The target is a CesT family type III secretion system chaperone from an unclassified Shewanella species; the sequence may be one domain of it.

Target sequence: MITTWLAQLGIASLNSAEDVFNITVDQGPNILFEKELGDWLMAARIGPCPRDLSQGKWLVMLQINGPFSPMAPFHITVDTAGDILLWSRISESEISLELLNLRYQALLEYYTYLDNFLYKEESTEAQVTPRTMTGSFNFV

Starting antibody, heavy and light variable domains: VH: DVHLQESGPGLVKPSQSLSLTCYVTGYSITYGGLWTWIRQFPGNKLEWMGYINYEGDALYNPSLKNRISITRDTSKNQFFLKLNSVTAEDTASYYCAAGFLIAMVYVFYWGQGTTLTVSS VL: QIVLTQSPAIMSASPGEKVTLTCSASSTVYDILLYWYQQKPGSSPKLWIYSGSNLASGVPARFSGSGSGTSYSLTISSLEAEDGASYFCHQNNGNQLTFGGGTKLEIK

Computed backbone of the complex, before any changes:
């Protein structure tokens, strides 16, 4: 399934072997797919843990990691290098090209949100706009 | 565009249950988001009632205790509110809403609302 | 469990006046989790100010939000006739949503 999906993205040269895939998005995340016990782990490294993040921002990071966050099924953790990791689990029994497309687009959005939230100094740059969603990706 | 539309009976007798349906188009309730019920009382006060997430897990306002149930039908892309043992204090406008994370902020898309009156 | 108190329930002011609406919390609320909604009669509430001080898309620059801890304010620097509405403060603690009782702003 992952191999077929990558071919639709124009990444037909990826290795057919197995349980691990690594994708690099231009000016975006490196995305790891790793198979674990009948599930796929889809993960992206955001960056180093910020030194001076405000208490309020840490609270938001914990809230969006909860079971009733609108960001679910994505989660945030810290990898072995101490960097912030955005990840989601995809069940082998539920996996489809449609689900992969939706999770990929959502990952790219959350990567951008987290990168801005954690590492950019705020001014008037970001605005919250209700998003128009269509049927092709998780933007509807 | 995601669209939400409430539907329900308009009038319910005391001690009965109210049942409302939210019809969702333009987004699958199984793909993400928080599928939410909020009501607004006469006098304009708002109360969050609860939500059901993309996996079917629900969280409720503690003030509604064991009277509330939020469920869904994924094949019809609908979610439901059931409120048991209603009284006149449950007379309100009922909204369904969809919660999403945009720029690290919880953003809700609201339905039009439907008025439900509890009267003997 | 947090109670948000908005008082008075009704406020009147004339076009051109500076108006300040207040929201008091029963315990500390971080400003990043404090939101304001505007609601006109016959419509659902709209997000107006998020994370204490940031204007939602399309909100006029005459609106501002401020505050910390238990005390928050929405200010309109020069009132316009279209600003007549009910304004609700709102907090999200990740599990529960709570709303203030609202202030209805009437234009004279």
């Amino acid at each position: 399934m992952i191999t077929t999906w990558l071919a639709q993205l124009g990444i037909a040269s990826l290795n057919s072997a197995e349980d691990v895939f690594n994708i690099t998005v231009d000016q975006g995340p490196n995305i790891l797919f790793e198979k674990e016990l009948g599930d796929w782990l889809m993960a992206a490294r955001i960056g180093p843990c910020p030194r001076d993040l405000s208490q309020g921002k840490w609270l938001v990071m914990l809230q969006i990691n909860g079971p009733f966050s609108p960001m679910a099924p994505f989660h945030i953790t810290v990898d072995t290098a101490g960097d912030i990791l955005l990840w989601s689990r995809i069940s082998e029994s539920e996996i489809s090209l449609e689900l992969l497309n939706l999770r990929y687009q959502a990952l790219l959005e959350y990567y951008t949100y987290l990168d801005n939230f954690l590492y950019k100094e705020e001014s008037t740059e970001a605005q919250v706009t209700p998003r128009t969603m269509t049927g092709s990706f998780n933007f509807v | 565009d995601v669209h939400l539309q409430e539907s329900g009976p308009g009038l319910v007798k005391p001690s009965q249950s109210l049942s409302l349906t939210c019809y969702v188009t333009g987004y699958s309730i199984t793909y993400g988001g928080l599928w939410t019920w909020i009501r607004q009382f006469p006098g304009n006060k708002l109360e969050w009632m609860g939500y059901i997430n993309y996996e079917g897990d629900a969280l409720y306002n503690p003030s509604l205790k064991n009277r509330i149930s939020i469920t869904r039908d994924t094949s019809k892309n609908q979610f439901f509110l059931k409120l048991n043992s209603v009284t006149a204090e449950d007379t309100a406008s009922y909204y369904c809403a969809a919660g999403f994370l945009i720029a690290m902020v919880y953003v809700f898309y609201w339905g039009q609302g439907t008025t439900l009156t509890v009267s003997s | 469990q947090i109670v948000l108190t908005q008082s008075p329930a009704i406020m009147s002011a004339s076009p051109g006046e500076k108006v300040t609406l207040t929201c008091s919390a029963s315990s500390t609320v971080y400003d990043i989790l404090l939101y304001w909604y505007q609601q006109k009669p016959g419509s659902s509430p709209k997000l107006w100010i998020y994370s204490g001080s940031n204007l939602a898309s399309g909100v006029p620059a005459r609106f501002s939000g401020s505050g910390s801890g238990t005390s928050y304010s929405l200010t309109i620097s020069s009132l316009e006739a279209e600003d007549g509405a009910s304004y609700f403060c709102h907090q999200n603690n990740g599990n529960q949503l709570t709303f203030g009782g609202g202030t209805k702003l009437e234009i004279k």

Residues are numbered sequentially along each chain. Every structure and every binding effect described here was computed by models, not measured, and experiments might show something different.

## Trial 1: CDR-L1

The first trial made a single mutation in the starting design, tyrosine in place of light Leu33. This CDR-L1 leucine packed against the target's Leu59 and Gln63, both on helices.

The predicted effect was strongly negative, and the starting design remained the running best. The model could not place the variant reliably on the target, so no new contacts can be described for Tyr33. A likely reason is size: tyrosine is much bulkier than leucine and may not have fitted where the smaller side chain had been.

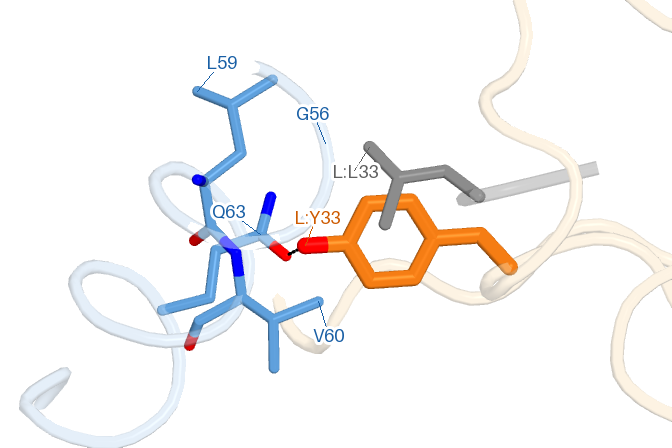
Tyrosine (orange) in place of light Leu33 (gray), with the target's Gly56, Leu59, Val60 and Gln63 in blue. These views use one predicted model apiece and draw its polar contacts as dashes; the text goes by what most predictions agree on, which may be fewer bonds.

## Trial 2: CDR-L1

The next mutation was one position away: tryptophan in place of light Ile32. The isoleucine lay against the target's Gly56, Lys57, Val60 and Phe117, a mostly apolar patch.

A large predicted loss followed, and the running best was unchanged. No dependable placement emerged for the variant. Tryptophan is apolar enough for such a patch, so its much larger volume is the more probable problem.

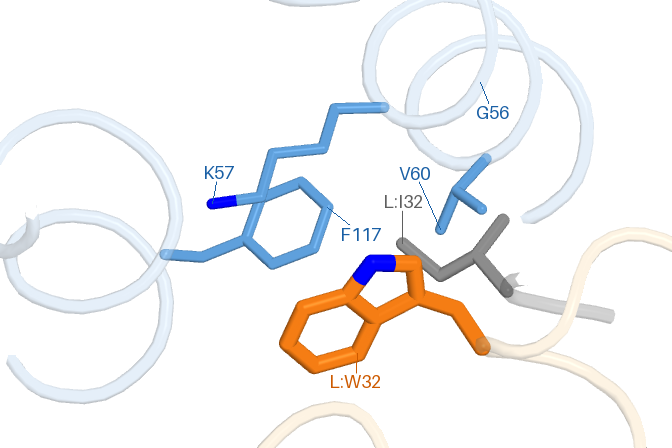
Tryptophan in place of light Ile32, with the target's Gly56, Lys57, Val60 and Phe117.

## Trial 3: CDR-H2 and light framework

Two mutations were made together: tyrosine in place of heavy Leu59 and methionine in place of light Tyr50. Heavy Leu59, in CDR-H2, packed on the target's Phe68. Light Tyr50, a framework residue, packed on the target's Val128, and its side chain hydrogen-bonded to the backbone of the target's Ala126.

The pair was expected to be a far weaker binder than the running best, which stayed in place. Neither new side chain could be assigned trustworthy contacts. Methionine cannot reproduce tyrosine's hydroxyl or its aromatic ring, which may have mattered at light position 50, but the trial does not separate that change from the one at heavy position 59.

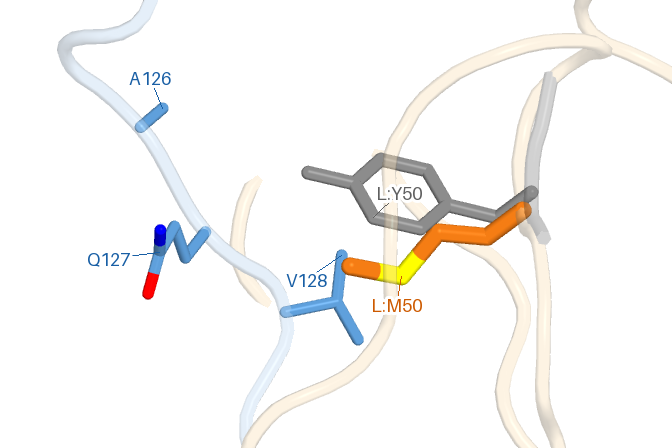
Methionine in place of light Tyr50, laid onto the earlier design's pose, with the target's Ala126, Gln127 and Val128.

## Trial 4: CDR-H1 and CDR-L1

This trial put glutamine in place of heavy Leu34 and arginine in place of light Ile32. Heavy Leu34, in CDR-H1, packed on the target's Phe68, Ser69 and Pro70, in a loop. Light Ile32 still held its apolar patch of Gly56, Lys57, Val60 and Phe117 on the target.

The predicted effect was negative and large, so neither mutation was kept. The complex could not be modelled with confidence. Both mutations put polar groups where apolar side chains had been, and arginine is also larger and positively charged, close to the target's own Lys57. Either change, or both, could account for the loss.

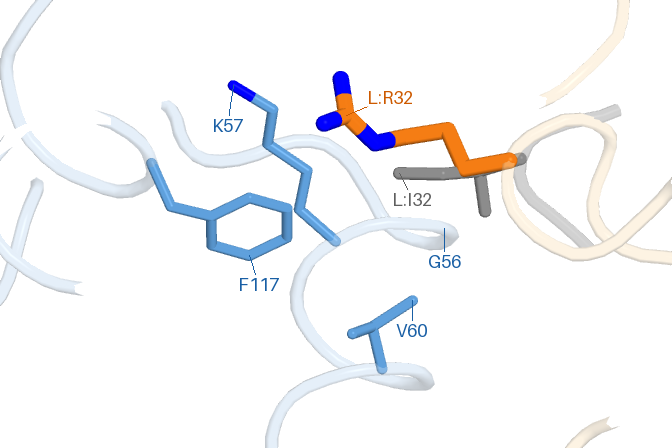
Arginine in place of light Ile32, laid onto the earlier design's pose, with the target's Gly56, Lys57, Val60 and Phe117.

## Trial 5: CDR-H1 and CDR-H3

Valine in place of heavy Tyr27 was combined with leucine in place of heavy Val105. Tyr27, in CDR-H1, packed on the target's Met133; Val105, in CDR-H3, packed on the target's Val128.

The double variant was predicted to bind far less well, and the running best stood. Its position on the target was too uncertain to read contacts from. Valine is much smaller than tyrosine and has no ring, so lost coverage of Met133 is a plausible cause. The leucine is only slightly larger than the valine it replaced, but its share of the loss is unknown.

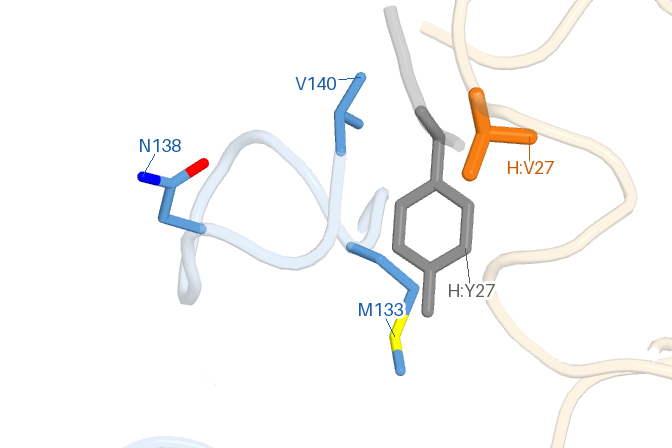
Valine in place of heavy Tyr27, with the target's Met133, Asn138 and Val140.

## Trial 6: CDR-H3

Two neighbors in CDR-H3 were changed: tyrosine in place of heavy Leu101 and glutamine in place of heavy Ile102. Leu101 was well surrounded, packing on the target's Ile64, Pro70, Met71 and Tyr110. Ile102 only brushed the target's Tyr113, Thr129, Pro130 and Arg131.

Again there was a large predicted loss, with no change to the running best. The variant had no well-defined pose. Because Leu101 had far more contact than Ile102, the bulkier, more polar tyrosine is the likelier source of trouble, though the trial cannot prove it.

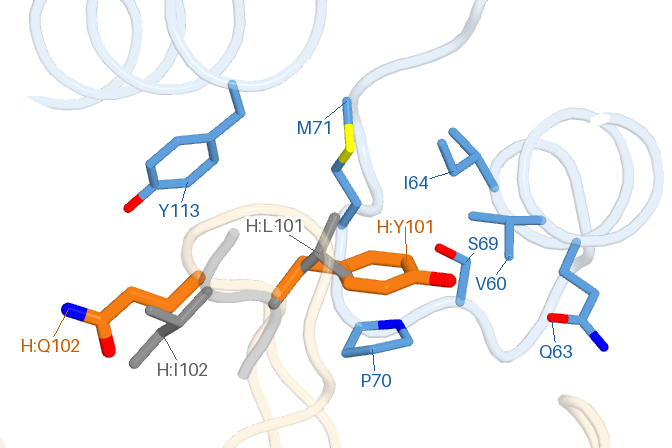
Tyrosine in place of heavy Leu101 and glutamine in place of heavy Ile102, with the target's Val60, Gln63, Ile64, Ser69, Pro70, Met71 and Tyr113.

## Trial 7: CDR-H3 and CDR-L1

Glutamine took the place of heavy Tyr109, and tryptophan the place of light Leu33. Heavy Tyr109, in CDR-H3, packed on the target's Pro130 and Arg131, and its side chain hydrogen-bonded to the backbone of Arg131. Light Leu33 packed on the target's Leu59 and Gln63.

This pair, too, was expected to be a much weaker binder, and it was dropped. The modelling gave no firm arrangement at the interface. Tryptophan, like the tyrosine tried earlier at light position 33, is far larger than leucine, which again points to limited space. Loss of the aromatic ring at heavy position 109 may have added to the effect.

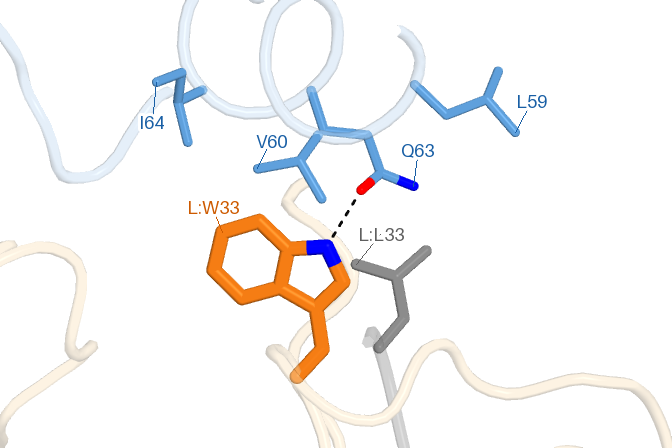
Tryptophan in place of light Leu33, with the target's Leu59, Val60, Gln63 and Ile64.

## Trial 8: CDR-L1

A single mutation placed methionine at light Tyr30. This CDR-L1 tyrosine packed on the target's Gln55, Gly56 and Leu59 and hydrogen-bonded to the side chain of Gln55.

The outcome was a large predicted loss, leaving the starting design as the running best. Where methionine would sit could not be established. It is flexible and apolar, with neither a hydroxyl for the hydrogen bond nor a ring for the packing, and one or both may have been needed.

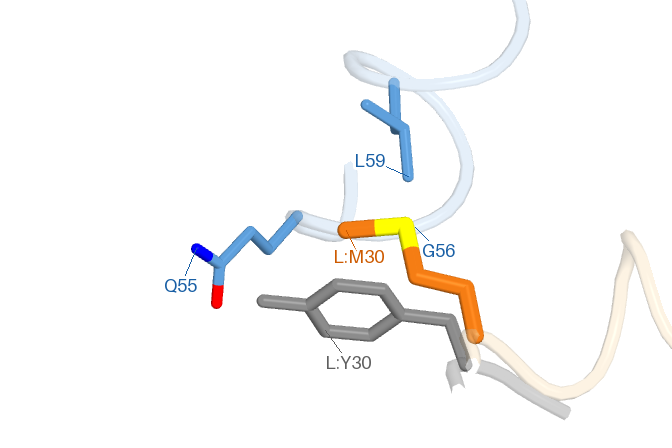
Methionine in place of light Tyr30, laid onto the earlier design's pose, with the target's Gln55, Gly56 and Leu59.

## Trial 9: CDR-H2 and CDR-H3

Here glutamine replaced heavy Tyr54 and phenylalanine replaced heavy Tyr106. Tyr54, in CDR-H2, packed on the target's Ala72 and Pro73. Tyr106, in CDR-H3, packed on the target's Pro70.

The predicted effect was strongly negative, and both mutations were set aside. No reliable contacts could be assigned to either new residue. Glutamine gives up the aromatic ring that covered Ala72 and Pro73, whereas phenylalanine keeps its ring and loses only a hydroxyl. The first is the larger chemical change, but the loss cannot be divided between them.

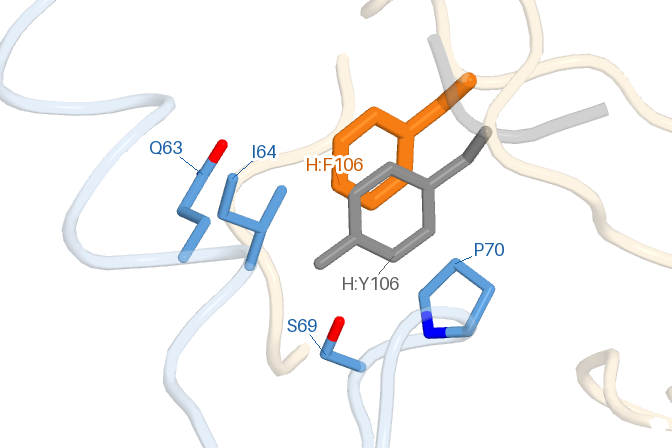
Phenylalanine in place of heavy Tyr106, with the target's Gln63, Ile64, Ser69 and Pro70.

## Trial 10: CDR-H2

Glutamine in place of heavy Asn53 was tested alone. The CDR-H2 asparagine packed on the target's Phe68, and its side chain hydrogen-bonded to the backbone of the target's Pro67.

Even this conservative mutation brought a large predicted loss, and the running best did not change. The model lost confidence in how the variant docked. Glutamine carries the same amide group on a side chain one carbon longer, so the site may be sensitive to length.

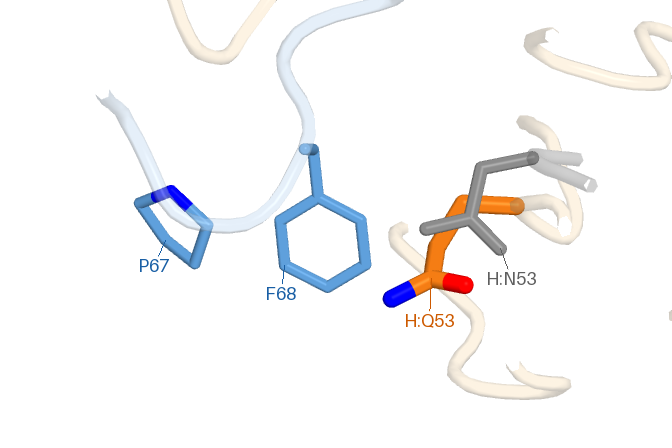
Glutamine in place of heavy Asn53, with the target's Pro67 and Phe68.

## Trial 11: CDR-H2 and CDR-L2

Arginine in place of heavy Asp57 was paired with lysine in place of light Asn54. Asp57, in CDR-H2, packed on the target's Phe68. Asn54, in CDR-L2, had no steady contact with the target.

The pair gave a predicted gain, and both mutations were carried forward in a new running best. Arg57 still packed on Phe68, while Lys54 packed on the target's Glu122 and formed a salt bridge with it. Elsewhere, heavy Tyr106 gained packing on the target's Gln63 and light Leu33 lost it. Lysine's positive charge suits the acidic Glu122, and arginine's long side chain may cover Phe68 better than aspartate, but this trial alone cannot apportion the credit.

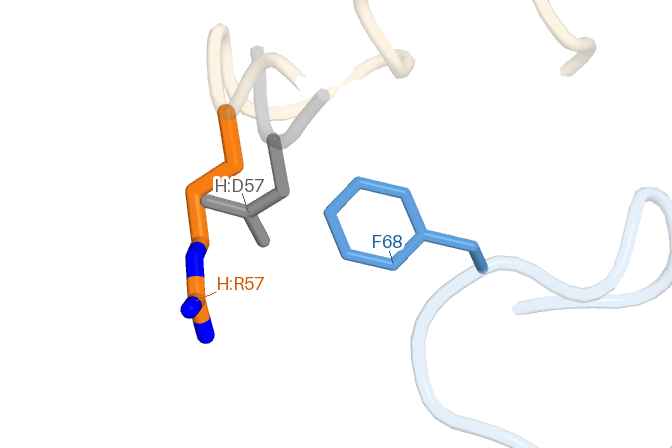
Arginine in place of heavy Asp57, with the target's Phe68.

## Trial 12: CDR-L2

Threonine now took the place of light Lys54, with heavy Arg57 left as it was. The lysine was the residue that packed on, and formed a salt bridge with, the target's Glu122.

Predicted binding was essentially level with the running best, which was retained with its lysine. Thr54 made no steady contact with the target. The salt bridge therefore seems to have contributed little, perhaps because it was exposed to water. That shifts suspicion toward Arg57 as the source of the earlier gain, though the original asparagine was not restored beside it.

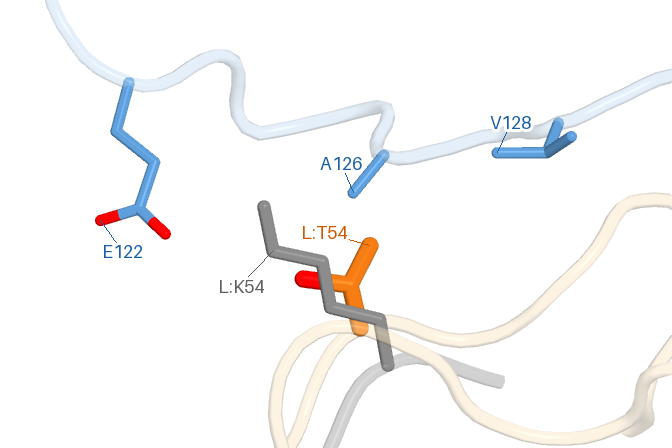
Threonine in place of light Lys54, with the target's Glu122, Ala126 and Val128.

## Trial 13: CDR-L3

The mutation was leucine in place of light Asn93. This CDR-L3 asparagine made only marginal contact with the target's Gln63.

The variant is expected to be a stronger binder, and Leu93 joined Arg57 and Lys54 in the running best. Its own contact with Gln63 remained marginal. The visible differences lay elsewhere: heavy Asp1 packed on the target's Thr134, the backbones of heavy Leu101 and the target's Pro70 hydrogen-bonded, and heavy Tyr106 hydrogen-bonded to Gln63, while light Tyr30 lost its hydrogen bond to Gln55. Direct contact by Leu93 does not explain the gain; a small adjustment of the whole interface may.

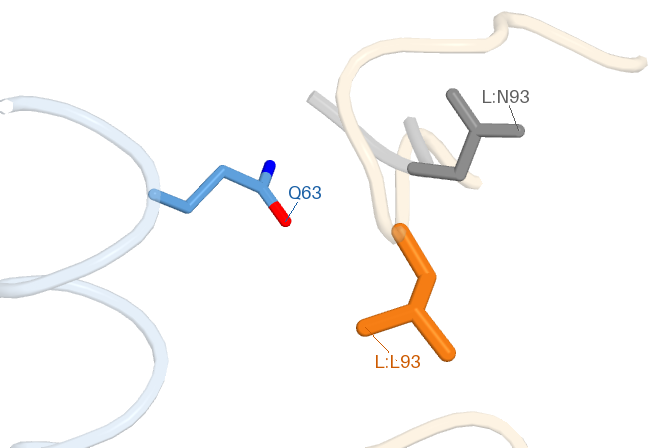
Leucine in place of light Asn93, with the target's Gln63.

## Trial 14: CDR-H3

Glycine was placed at heavy Ala103, a CDR-H3 residue whose small side chain packed on the target's Tyr113.

The model saw no real difference, and the running best kept its alanine. Gly103 had only slight contact with Tyr113. Glycine lacks alanine's methyl group, so that group's packing appears to have been worth little.

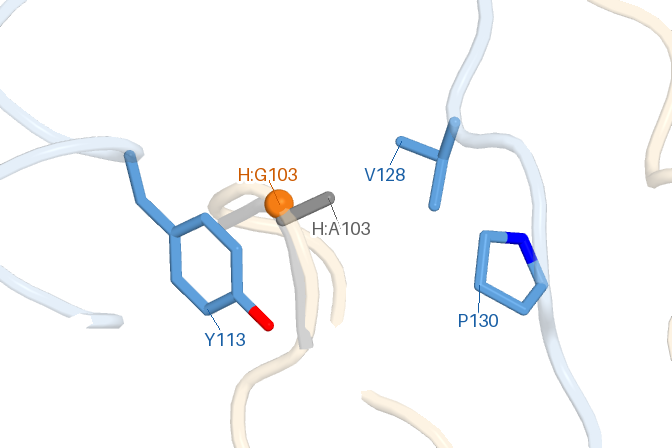
Glycine in place of heavy Ala103, with the target's Tyr113, Val128 and Pro130.

## Trial 15: CDR-H3

Proline in place of heavy Ile102 came next. In the running best, this CDR-H3 isoleucine only grazed the target's Tyr113.

There was a clear predicted loss, though not among the largest, and the mutation was not kept. Pro102 grazed Tyr113 just as the isoleucine had, but its neighbors suffered: Leu101 lost its backbone hydrogen bond with the target's Pro70, and Ala103 no longer packed on Tyr113. Proline restricts the backbone, which may have disturbed the loop around it.

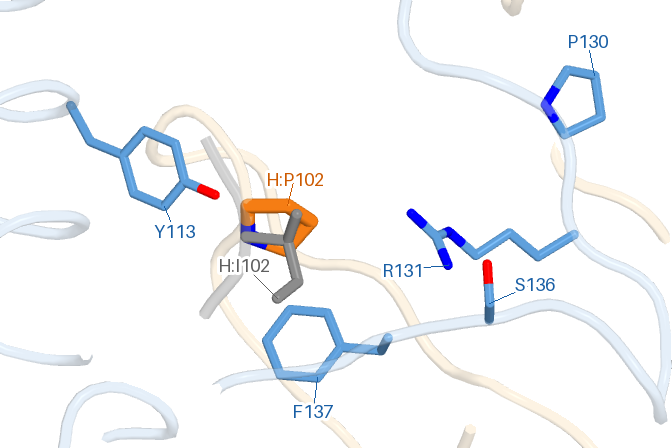
Proline in place of heavy Ile102, with the target's Tyr113, Pro130, Arg131, Ser136 and Phe137.

## Trial 16: CDR-H3 and CDR-L2

Alanine in place of heavy Tyr109 was combined with arginine in place of light Lys54. In the running best, Tyr109 packed on the target's Thr132 and Met133, while Lys54 no longer had a steady target contact.

A large predicted loss resulted, and the running best was kept. The variant could not be docked convincingly. Alanine removes nearly all of tyrosine's side chain, including the ring, whereas arginine preserves lysine's positive charge. The change at heavy position 109 is thus the more likely cause, but the two were not tested apart.

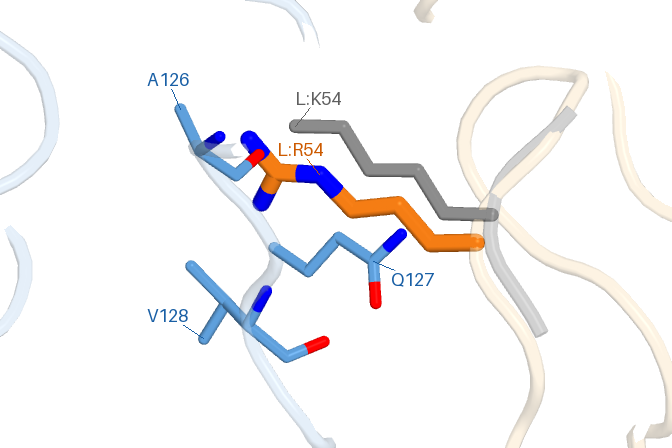
Arginine in place of light Lys54, laid onto the earlier design's pose, with the target's Ala126, Gln127 and Val128.

## Trial 17: CDR-H1 and light framework

Valine replaced heavy Leu34, and aspartate replaced light Tyr50. Leu34 packed on the target's Phe68, Ser69 and Pro70. Tyr50 packed on the target's Val128, and its side chain hydrogen-bonded to that residue's backbone.

The double variant is expected to be a weaker binder, by a plain margin, and neither mutation was adopted. Val34 kept only Pro70, Asp50 had no steady contact, and the binder shifted on the target. Heavy Asp1 lost Thr134, light Ser57 lost Thr129, and the backbone hydrogen bond between heavy Leu101 and Pro70 disappeared. Valine's shorter side chain and the missing aromatic ring at position 50 may both have contributed.

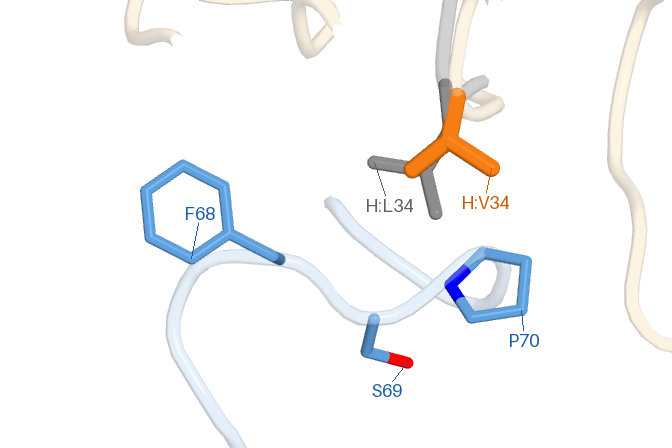
Valine in place of heavy Leu34, with the target's Phe68, Ser69 and Pro70.

## The overall best

The best design was the one reached in trial 13: the starting antibody with heavy Arg57, light Lys54 and light Leu93. Its predicted gain over the start was large, and its modelled interface was moderately confident.

Final antibody, heavy and light variable domains: VH: DVHLQESGPGLVKPSQSLSLTCYVTGYSITYGGLWTWIRQFPGNKLEWMGYINYEGRALYNPSLKNRISITRDTSKNQFFLKLNSVTAEDTASYYCAAGFLIAMVYVFYWGQGTTLTVSS VL: QIVLTQSPAIMSASPGEKVTLTCSASSTVYDILLYWYQQKPGSSPKLWIYSGSKLASGVPARFSGSGSGTSYSLTISSLEAEDGASYFCHQNLGNQLTFGGGTKLEIK

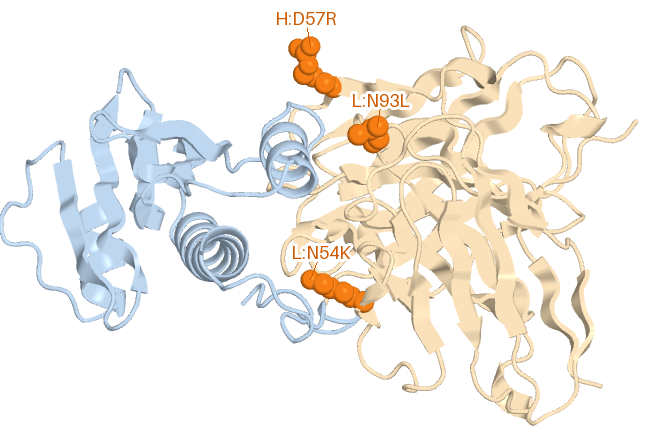
The whole final complex, with the target in pale blue, the binder in pale orange, and the side chains that differ from the start as orange spheres.

## What this target wants from a binder

The predictions favor a binder that covers two helical stretches and the loops beside them with close-fitting, mostly apolar and aromatic side chains. On the light chain, compact aliphatic residues are favored at positions 32 and 33, against the target's Gly56, Lys57, Val60 and Phe117 and the neighboring helix surface. Larger replacements should be avoided there: tryptophan at 32, and tyrosine at 33, each failed alone. Tyrosine is favored at light position 30, where methionine also failed alone.

On the heavy chain, Asn53 appears to need its exact length beside Pro67 and Phe68. Arginine at position 57 is compatible with Phe68 and is the likelier source of the first gain, though not a proven one. Leucine at positions 34 and 101 fills apolar ground around Pro70, and tyrosine at 109 covers the loop near Met133; their replacements all accompanied losses, but always alongside a second mutation. The same doubt applies to keeping heavy Tyr27, Tyr54 and Tyr106, and light Tyr50.

Proline is best avoided at heavy position 102, even though the residue there hardly touches the target. Alanine or glycine serves equally well at heavy position 103, as does lysine or threonine at light position 54, so a salt bridge to Glu122 is no priority. Leucine at light position 93 is favored, for reasons its contacts do not reveal.